Client: The target is a DUF1722 domain-containing protein from Staphylococcus. Its largely helical site mixes aromatic and aliphatic side chains with acidic and basic ones. How does a binder cover the greasy parts while satisfying the charges beside them?

The target sequence is: MKERGHIEQLWREEKYHVLLHSQQSYQMIRNALKTDLSLHQVQQMIDDALLIEPSIGSVCNAFDHMWGYFKKCANEEERKQSKLLKADFINGKIDTQTLLDFLGSPPNVVGI

The starting minibinder, 74 residues long, is: GLSPRQLEASGHLVEGVYFAYSHHRAEYEAIASGNPSPALRARIAFTRAMKDRYFDLFNGMEDDPDIKRLLHAD

Computed backbone of the complex, before any changes:
Amino acid sequence: MKERGHIEQLWREEKYHVLLHSQQSYQMIRNALKTDLSLHQVQQMIDDALLIEPSIGSVCNAFDHMWGYFKKCANEEERKQSKLLKADFINGKIDTQTLLDFLGSPPNVVGI
Amino acid sequence: GLSPRQLEASGHLVEGVYFAYSHHRAEYEAIASGNPSPALRARIAFTRAMKDRYFDLFNGMEDDPDIKRLLHAD
């Protein structure tokens, strides 16, 4: 109901998607949120960021941030797989969707 | 390491981002097509629903101090 609450929710939901597209846009929006922006202005900044085609660097950076949540609970095989998939992405062997699919599969939640 | 609650929240966030990107790509395919197929329309609706569901699950957990700390560790 309060516009600021909607802005904060929007950024929580979109920040890693923005980071995937552009680290520069991520930083610009995060800094702009320290000022008095409307929800419409923030949405527009996000929409503009998502028009930027992801680069190898932006995808790797977003992958590293999200993988960081799982790294300590991943087994050795998953850690090796994450490094191999990232290398394959850098070398153009797999696309962004395939790399993200690794993260979308639950990491091995130790069922032990 | 991460607590079970942090792992759950992280999983919801990551799934949310995965489906947000998948939905974004599907919308671009629809624009490029000019006349998206029923299968593409279904994929747009499905990925949006999954994105919204996972972000709702994540947002339902974010008041936990451990989860807030995780979000600020970028």

Consultant: We can compare a ranked series of mutants, each made from the best design so far. All structures and binding outcomes here are computed predictions, with nothing measured.

Client: Claim: the mutant with tyrosine in place of His24 and alanine in place of Arg25 binds better than the start. Agree or disagree?

Consultant: Disagree; it is predicted to bind worse, so the start stays. In the binder's first helix, His24 rests against target His17 and Leu50 and hydrogen-bonds to the Leu50 backbone, while Arg25 forms a salt bridge with target Glu53. The mutant has no reliable modelled placement, and either substitution could be responsible.

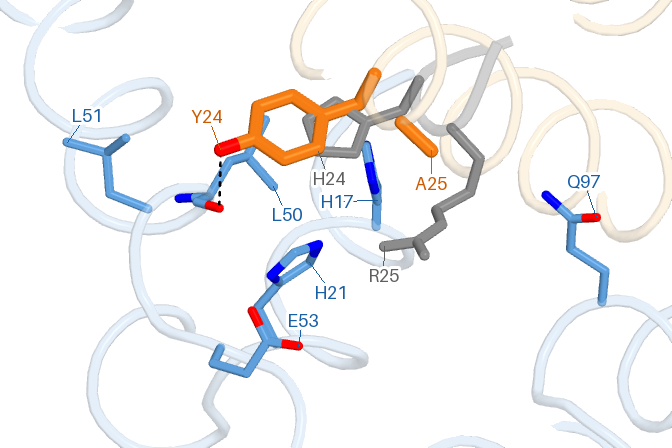
Tyrosine in place of His24 and alanine in place of Arg25, with old side chains gray, new ones orange, and target residues including His17, Leu50 and Glu53 blue. Each close-up shows one of several predicted models, with close polar atoms joined by dashes; the text goes by what most predictions agree on, which may be fewer bonds.

Client: How does methionine in place of Phe58 affect complex formation?

Consultant: It is predicted to be strongly favoured, making this the best design so far. Phe58, in the binder's second helix, has no consistent contact, whereas methionine lies against target Arg12 and Glu13. Binder Asn59 also gains a hydrogen bond to that arginine. A flexible chain may fit the carbon stems of these charged residues better than a rigid ring.

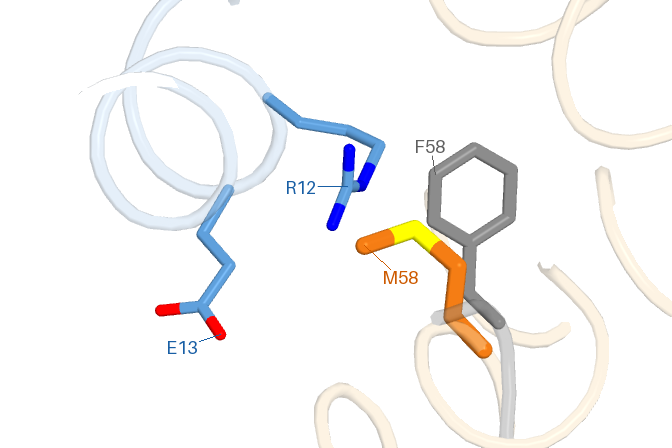
Methionine in place of Phe58, with target Arg12 and Glu13.

Client: Quick check on serine in place of Glu15 with isoleucine in place of His24: gain, loss or wash?

Consultant: A large predicted loss. In the first helix, Ser15 trades contact with target Gly104 for a graze of Val109, and Ile24 keeps none of histidine's contacts. The binder shifts, its Tyr21 leaving target His17 and its Asn59 losing the bond to target Arg12. The two substitutions' effects can't be separated.

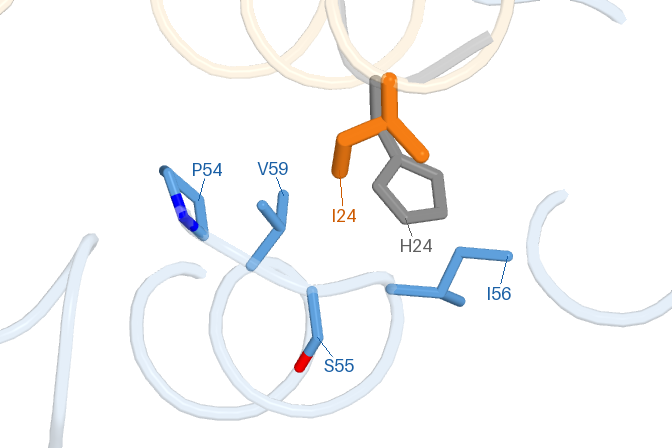
Isoleucine in place of His24, with the old binder laid onto the new pose and target Pro54, Ser55, Ile56 and Val59.

Client: What's the likely effect of alanine in place of Leu13?

Consultant: No real change is predicted. This first-helix position loses its contacts with target Tyr16 and Tyr69, while the backbone of binder Asp74 gains a hydrogen bond to target Tyr26. Perhaps the leucine contributes little, or the new bond compensates. Ties like this aren't carried forward.

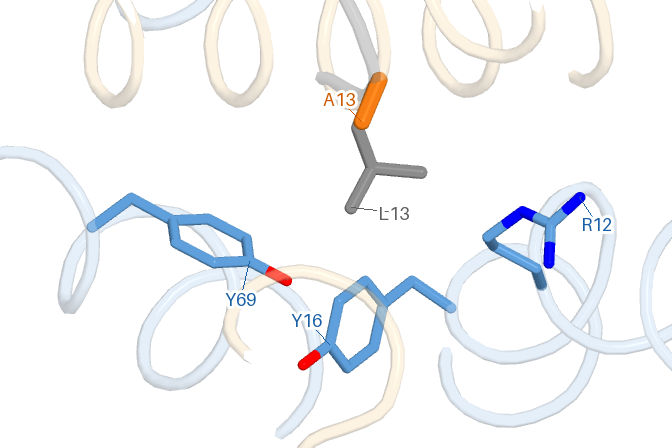
Alanine in place of Leu13, with target Arg12, Tyr16 and Tyr69.

Client: What is the binding consequence of asparagine in place of Leu71?

Consultant: None, as modelled. This third-helix position still touches target Arg12 but loses its backbone hydrogen bond to target Lys15. Binder Asp74 gains a salt bridge to that lysine, possibly offsetting the loss.

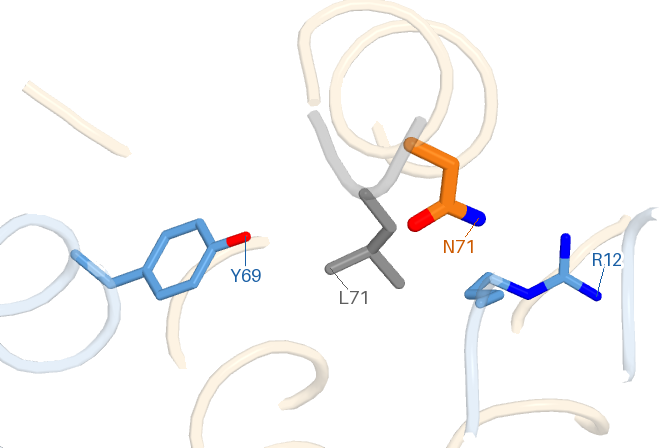
Asparagine in place of Leu71, with target Arg12 and Tyr69.

Client: Claim: glutamine in place of Glu15 beats the best design so far. Agree or disagree?

Consultant: Disagree; predicted binding is about equal. Glutamine keeps the contact with target Gly104 and adds a hydrogen bond to its backbone. That bond may merely replace one to water, bringing little net benefit.

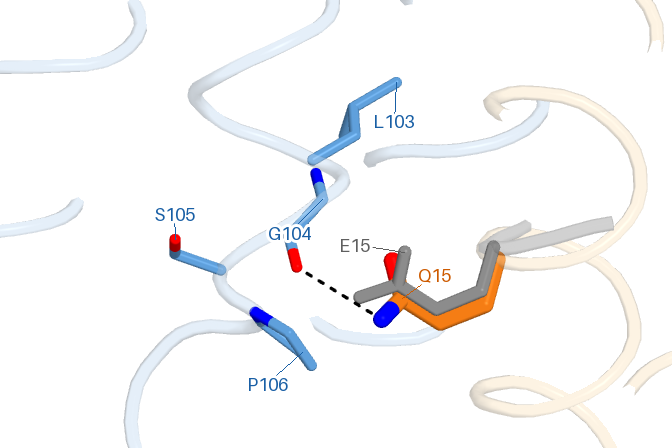
Glutamine in place of Glu15, with target Leu103, Gly104, Ser105 and Pro106.

Client: Predict the effect of arginine in place of Phe55 on complex formation.

Consultant: It is predicted to be strongly disfavoured. Both side chains reach target Glu13 from the second helix, and binder Asp74 even gains a hydrogen bond to target Tyr16, so the contacts don't explain the drop. Arginine forms no salt bridge with that glutamate, and may bring an unsatisfied charge to a spot suited to a nonpolar ring.

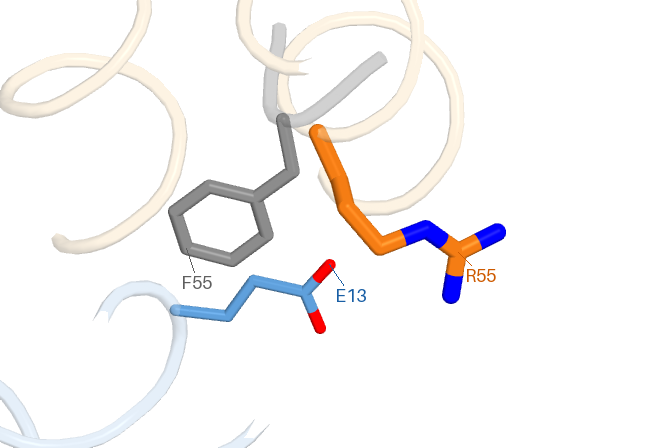
Arginine in place of Phe55, with target Glu13.

Client: Leucine in place of Asn59: gain, loss or wash?

Consultant: A predicted loss. From the binder's second helix, Asn59 touches target Gln9 and hydrogen-bonds to target Arg12 and Glu13. Leucine touches Gln9 and Glu13 but makes neither bond. An amide can both donate and accept hydrogen bonds, which probably suits these oppositely charged neighbours.

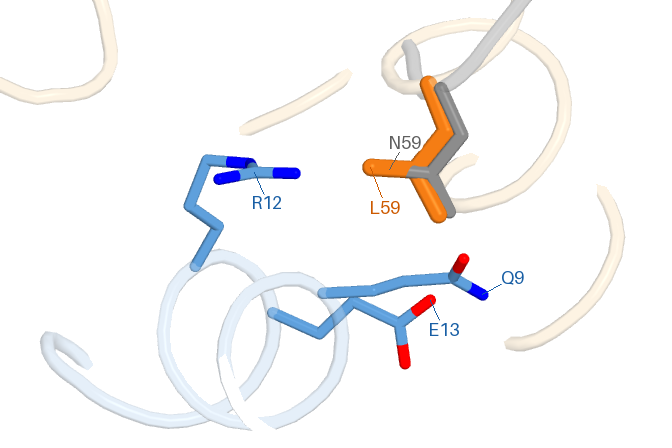
Leucine in place of Asn59, with target Gln9, Arg12 and Glu13.

Client: What should I expect from leucine in place of Ala20 with proline in place of Phe55?

Consultant: A large loss in predicted binding. Binder Ala20, in the first helix, normally meets target His17, and binder Phe55 meets target Glu13, but the mutant can't be placed with confidence. Leucine could crowd the interface, or proline, which lacks a backbone amide hydrogen, could disrupt the second helix.

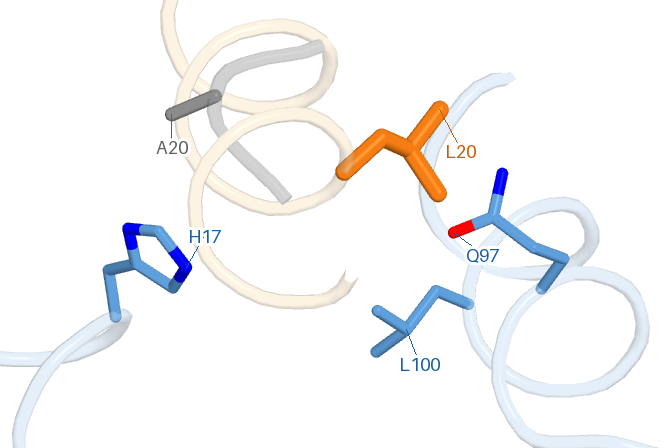
Leucine in place of Ala20, laid onto the earlier design's pose, with target His17, Gln97 and Leu100.

Client: Give me a verdict on glycine in place of Ala20 with threonine in place of Asp74.

Consultant: Decline, and a steep one in the prediction. Glycine removes the methyl group facing target His17 and may loosen the helix. Threonine removes the charged side chain that pairs the binder's tail with target Arg30. No trustworthy arrangement emerges, and neither substitution can be singled out.

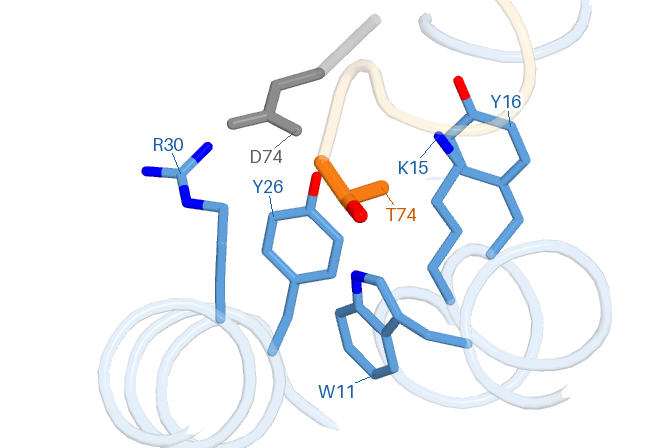
Threonine in place of Asp74, laid onto the earlier design's pose, with target Lys15, Tyr26 and Arg30.

Client: Claim: threonine in place of Tyr21 with glutamate in place of His72 makes a better binder. Do you agree?

Consultant: No; it is predicted to bind far worse. Tyr21, in the binder's first helix, spans target His17, Leu20, Thr96, Gln97 and Leu100, while His72, in its third, hydrogen-bonds to target Arg12. Threonine seems too small to replace that ring, but the mutant's placement is uncertain and the glutamate could also contribute.

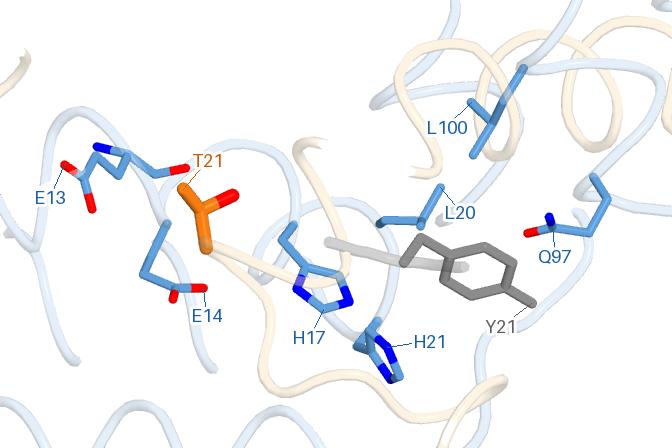
Threonine in place of Tyr21, laid onto the earlier design's pose, with target His17, Leu20, Gln97 and Leu100.

Client: How does complex formation respond to arginine in place of both Glu15 and Ser22?

Consultant: It is predicted to be favoured, and both first-helix arginines join Met58 in the best design so far. Arg15 still touches target Gly104, and Arg22 lies against target Gln97 where serine makes a hydrogen bond. Binder Tyr18 gains contact with Gly104, and the backbone of binder Asp74 bonds to target Tyr26. Meanwhile binder Tyr21 leaves target His17, and binder Asn59 loses its bond to target Arg12. This mixed exchange credits neither substitution alone.

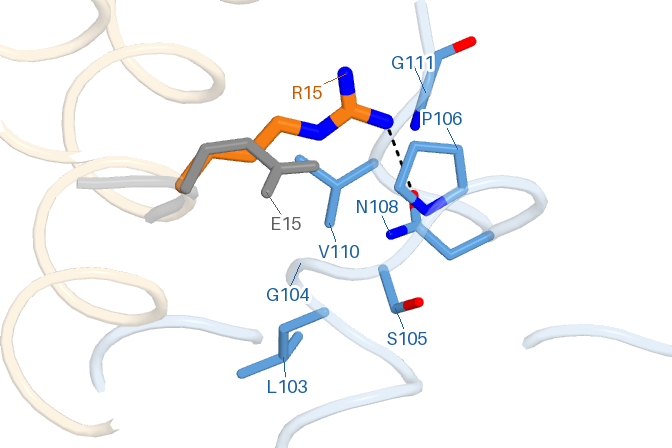
Arginine in place of Glu15, with target Gly104, Pro106, Asn108 and Val110.

Client: Is aspartate in place of His72 a gain, a loss or a wash?

Consultant: A predicted gain, and it is carried forward. Histidine here touches target Glu8, whereas aspartate forms a salt bridge with target Arg12, and binder Lys68 pairs with that glutamate. Complementary charges plausibly explain the benefit. Binder Tyr21 and Asn59 also recover their lost contacts, though binder Glu62 packs less against Arg12 and the bond to target Tyr26 disappears.

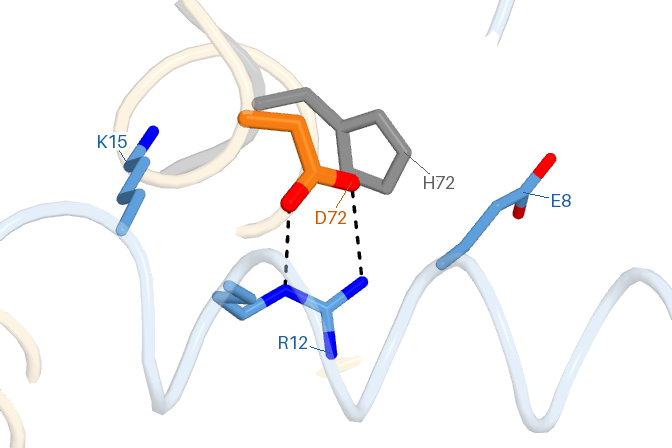
Aspartate in place of His72, with target Glu8, Arg12 and Lys15.

Client: What's the likely effect of alanine in place of Ser10 with leucine in place of Glu62?

Consultant: Binding is expected to stay about level. Alanine, in the first helix, touches target Tyr69 and Phe70 just as serine does. Leucine, in the second, exchanges a salt bridge with target Arg12 for simple packing. Binder Glu8 gains contact with target Ile112, while binder Tyr21 and Asn59 lose their recovered contacts. These changes may roughly cancel.

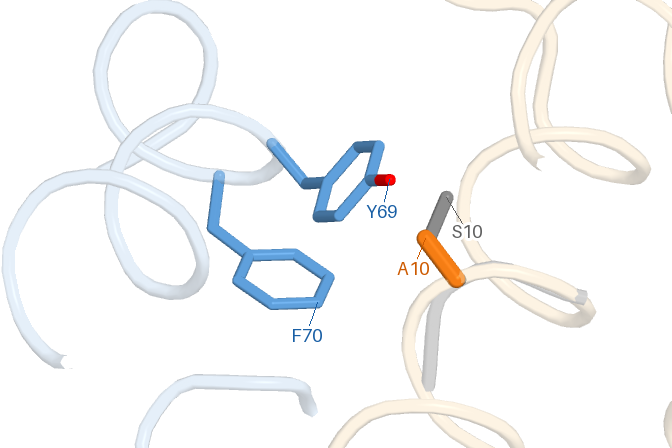
Alanine in place of Ser10, with target Tyr69 and Phe70.

Client: Sum up tyrosine in place of Asp72.

Consultant: Decline, by prediction, so aspartate stays. Tyrosine leans on target Arg12 and hydrogen-bonds to it, but cannot form a salt bridge. Binder Lys68 also loses its pairing with target Glu8, although it escapes the like charge of Arg12. The charge pairs appear to be worth more than the added packing.

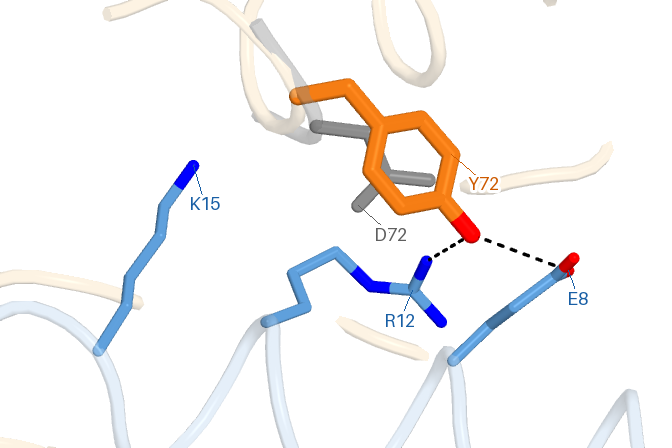
Tyrosine in place of Asp72, with target Glu8, Arg12 and Lys15.

Client: Claim: histidine in place of Arg22 improves binding. Agree or disagree?

Consultant: Disagree; the two are computed to be about equal, and arginine stays. Both rest against target Gln97, suggesting that this contact needs neither arginine's length nor its permanent charge.

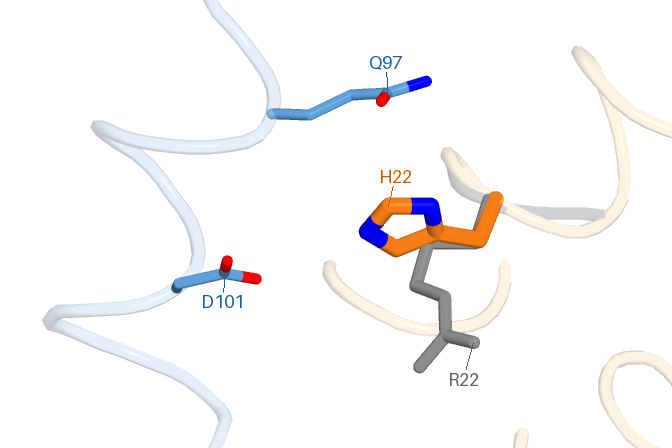
Histidine in place of Arg22, with target Gln97 and Asp101.

Client: Predict what leucine in place of Glu62 does on its own.

Consultant: It is predicted to leave complex formation essentially unaffected. Packing again replaces the salt bridge with target Arg12, and binder Asn59 loses its hydrogen bond to that arginine. Binder Asp72 may already give the arginine enough of a charged partner.

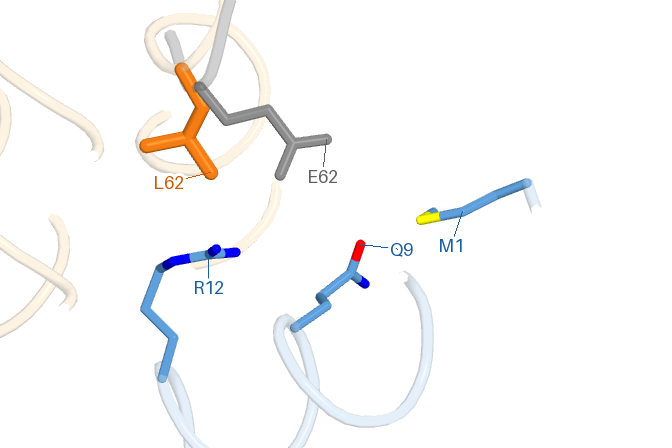
Leucine in place of Glu62, with target Met1, Gln9 and Arg12.

Client: Gain, loss or wash for lysine in place of the binder's Glu8?

Consultant: A predicted wash. From the first helix, glutamate only brushes target Ile112, and lysine only brushes target Val110. Binder Arg15 gains contact with target Pro106, but position 8 seems too peripheral for its charge to matter.

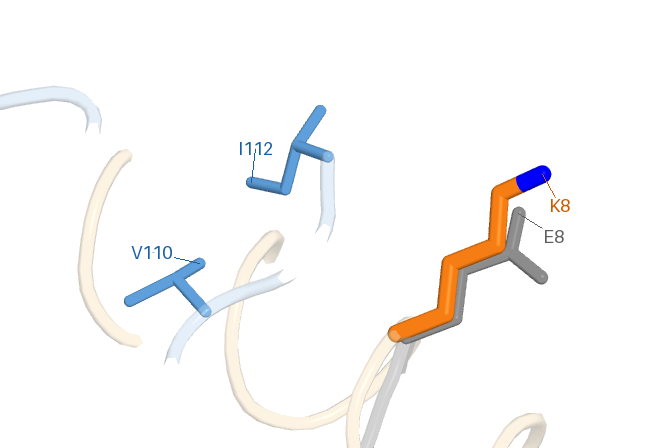
Lysine in place of binder Glu8, with target Val110 and Ile112.

Client: What's likely with tyrosine in place of Leu7 and aspartate in place of Leu71?

Consultant: A large predicted loss. In the first helix, tyrosine keeps target Cys73 but trades Phe70 for Ile112. Asp71 forms salt bridges with target Arg12 and Lys15, giving up leucine's packing against target Arg12 and Tyr69 and its backbone bond to Lys15. Binder Lys68 and Asp72 both lose their salt bridges. New charge pairs may thus displace existing ones, though either substitution could drive the decline.

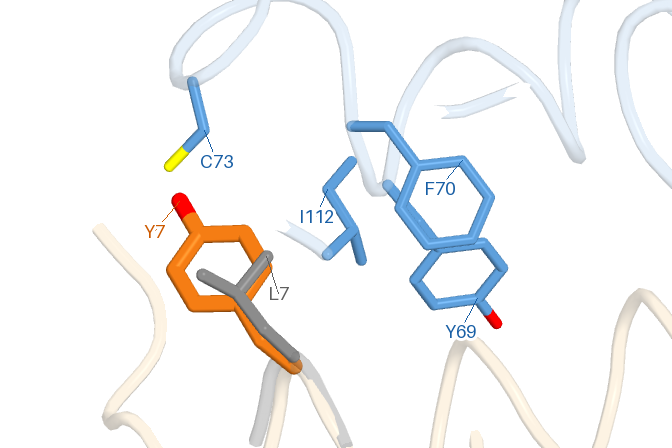
Tyrosine in place of Leu7, with target Tyr69, Phe70, Cys73 and Ile112.

Client: Which design comes out best overall?

Consultant: The one with methionine in place of Phe58, arginine in place of both Glu15 and Ser22, and aspartate in place of His72. It is predicted to bind far better than the start, with a confidently modelled interface.

Its sequence is: GLSPRQLEASGHLVRGVYFAYRHHRAEYEAIASGNPSPALRARIAFTRAMKDRYFDLMNGMEDDPDIKRLLDAD

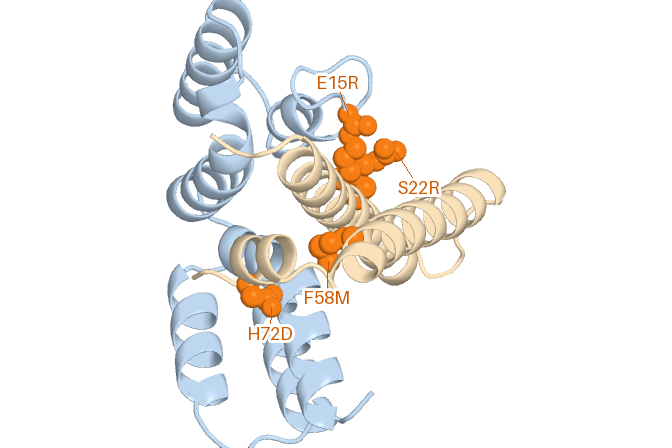
The whole final complex, with the target pale blue, the binder pale orange, and side chains that differ from the start as orange spheres.

Client: So what does this target want from a binder?

Consultant: The predictions favour a first helix with a largely nonpolar face. Binder Leu7, Val14 and Val17 cover the patch around target Met66 and Phe70, binder Tyr18 and Tyr21 meet target Leu100, and binder His24 bonds to the backbone of target Leu50. Mutants altering binder Leu7, Ala20, Tyr21, His24, Arg25 or Asp74 all fare worse, but each carries two substitutions, so keeping those residues is a precaution.

The clearest evidence lies around target Arg12 and Glu13. There the predictions favour phenylalanine at binder position 55, flexible methionine at 58, a hydrogen-bonding amide at 59 and aspartate at 72. They disfavour arginine at 55, leucine at 59 and tyrosine at 72. Arginines at 15 and 22 help when introduced together, with histidine serving about equally at 22, and binder positions 8, 10, 13 and 62 tolerate the substitutions tried. Position 71 accepts asparagine, but be wary of an acid there, which may compete with binder Asp72 for target Arg12.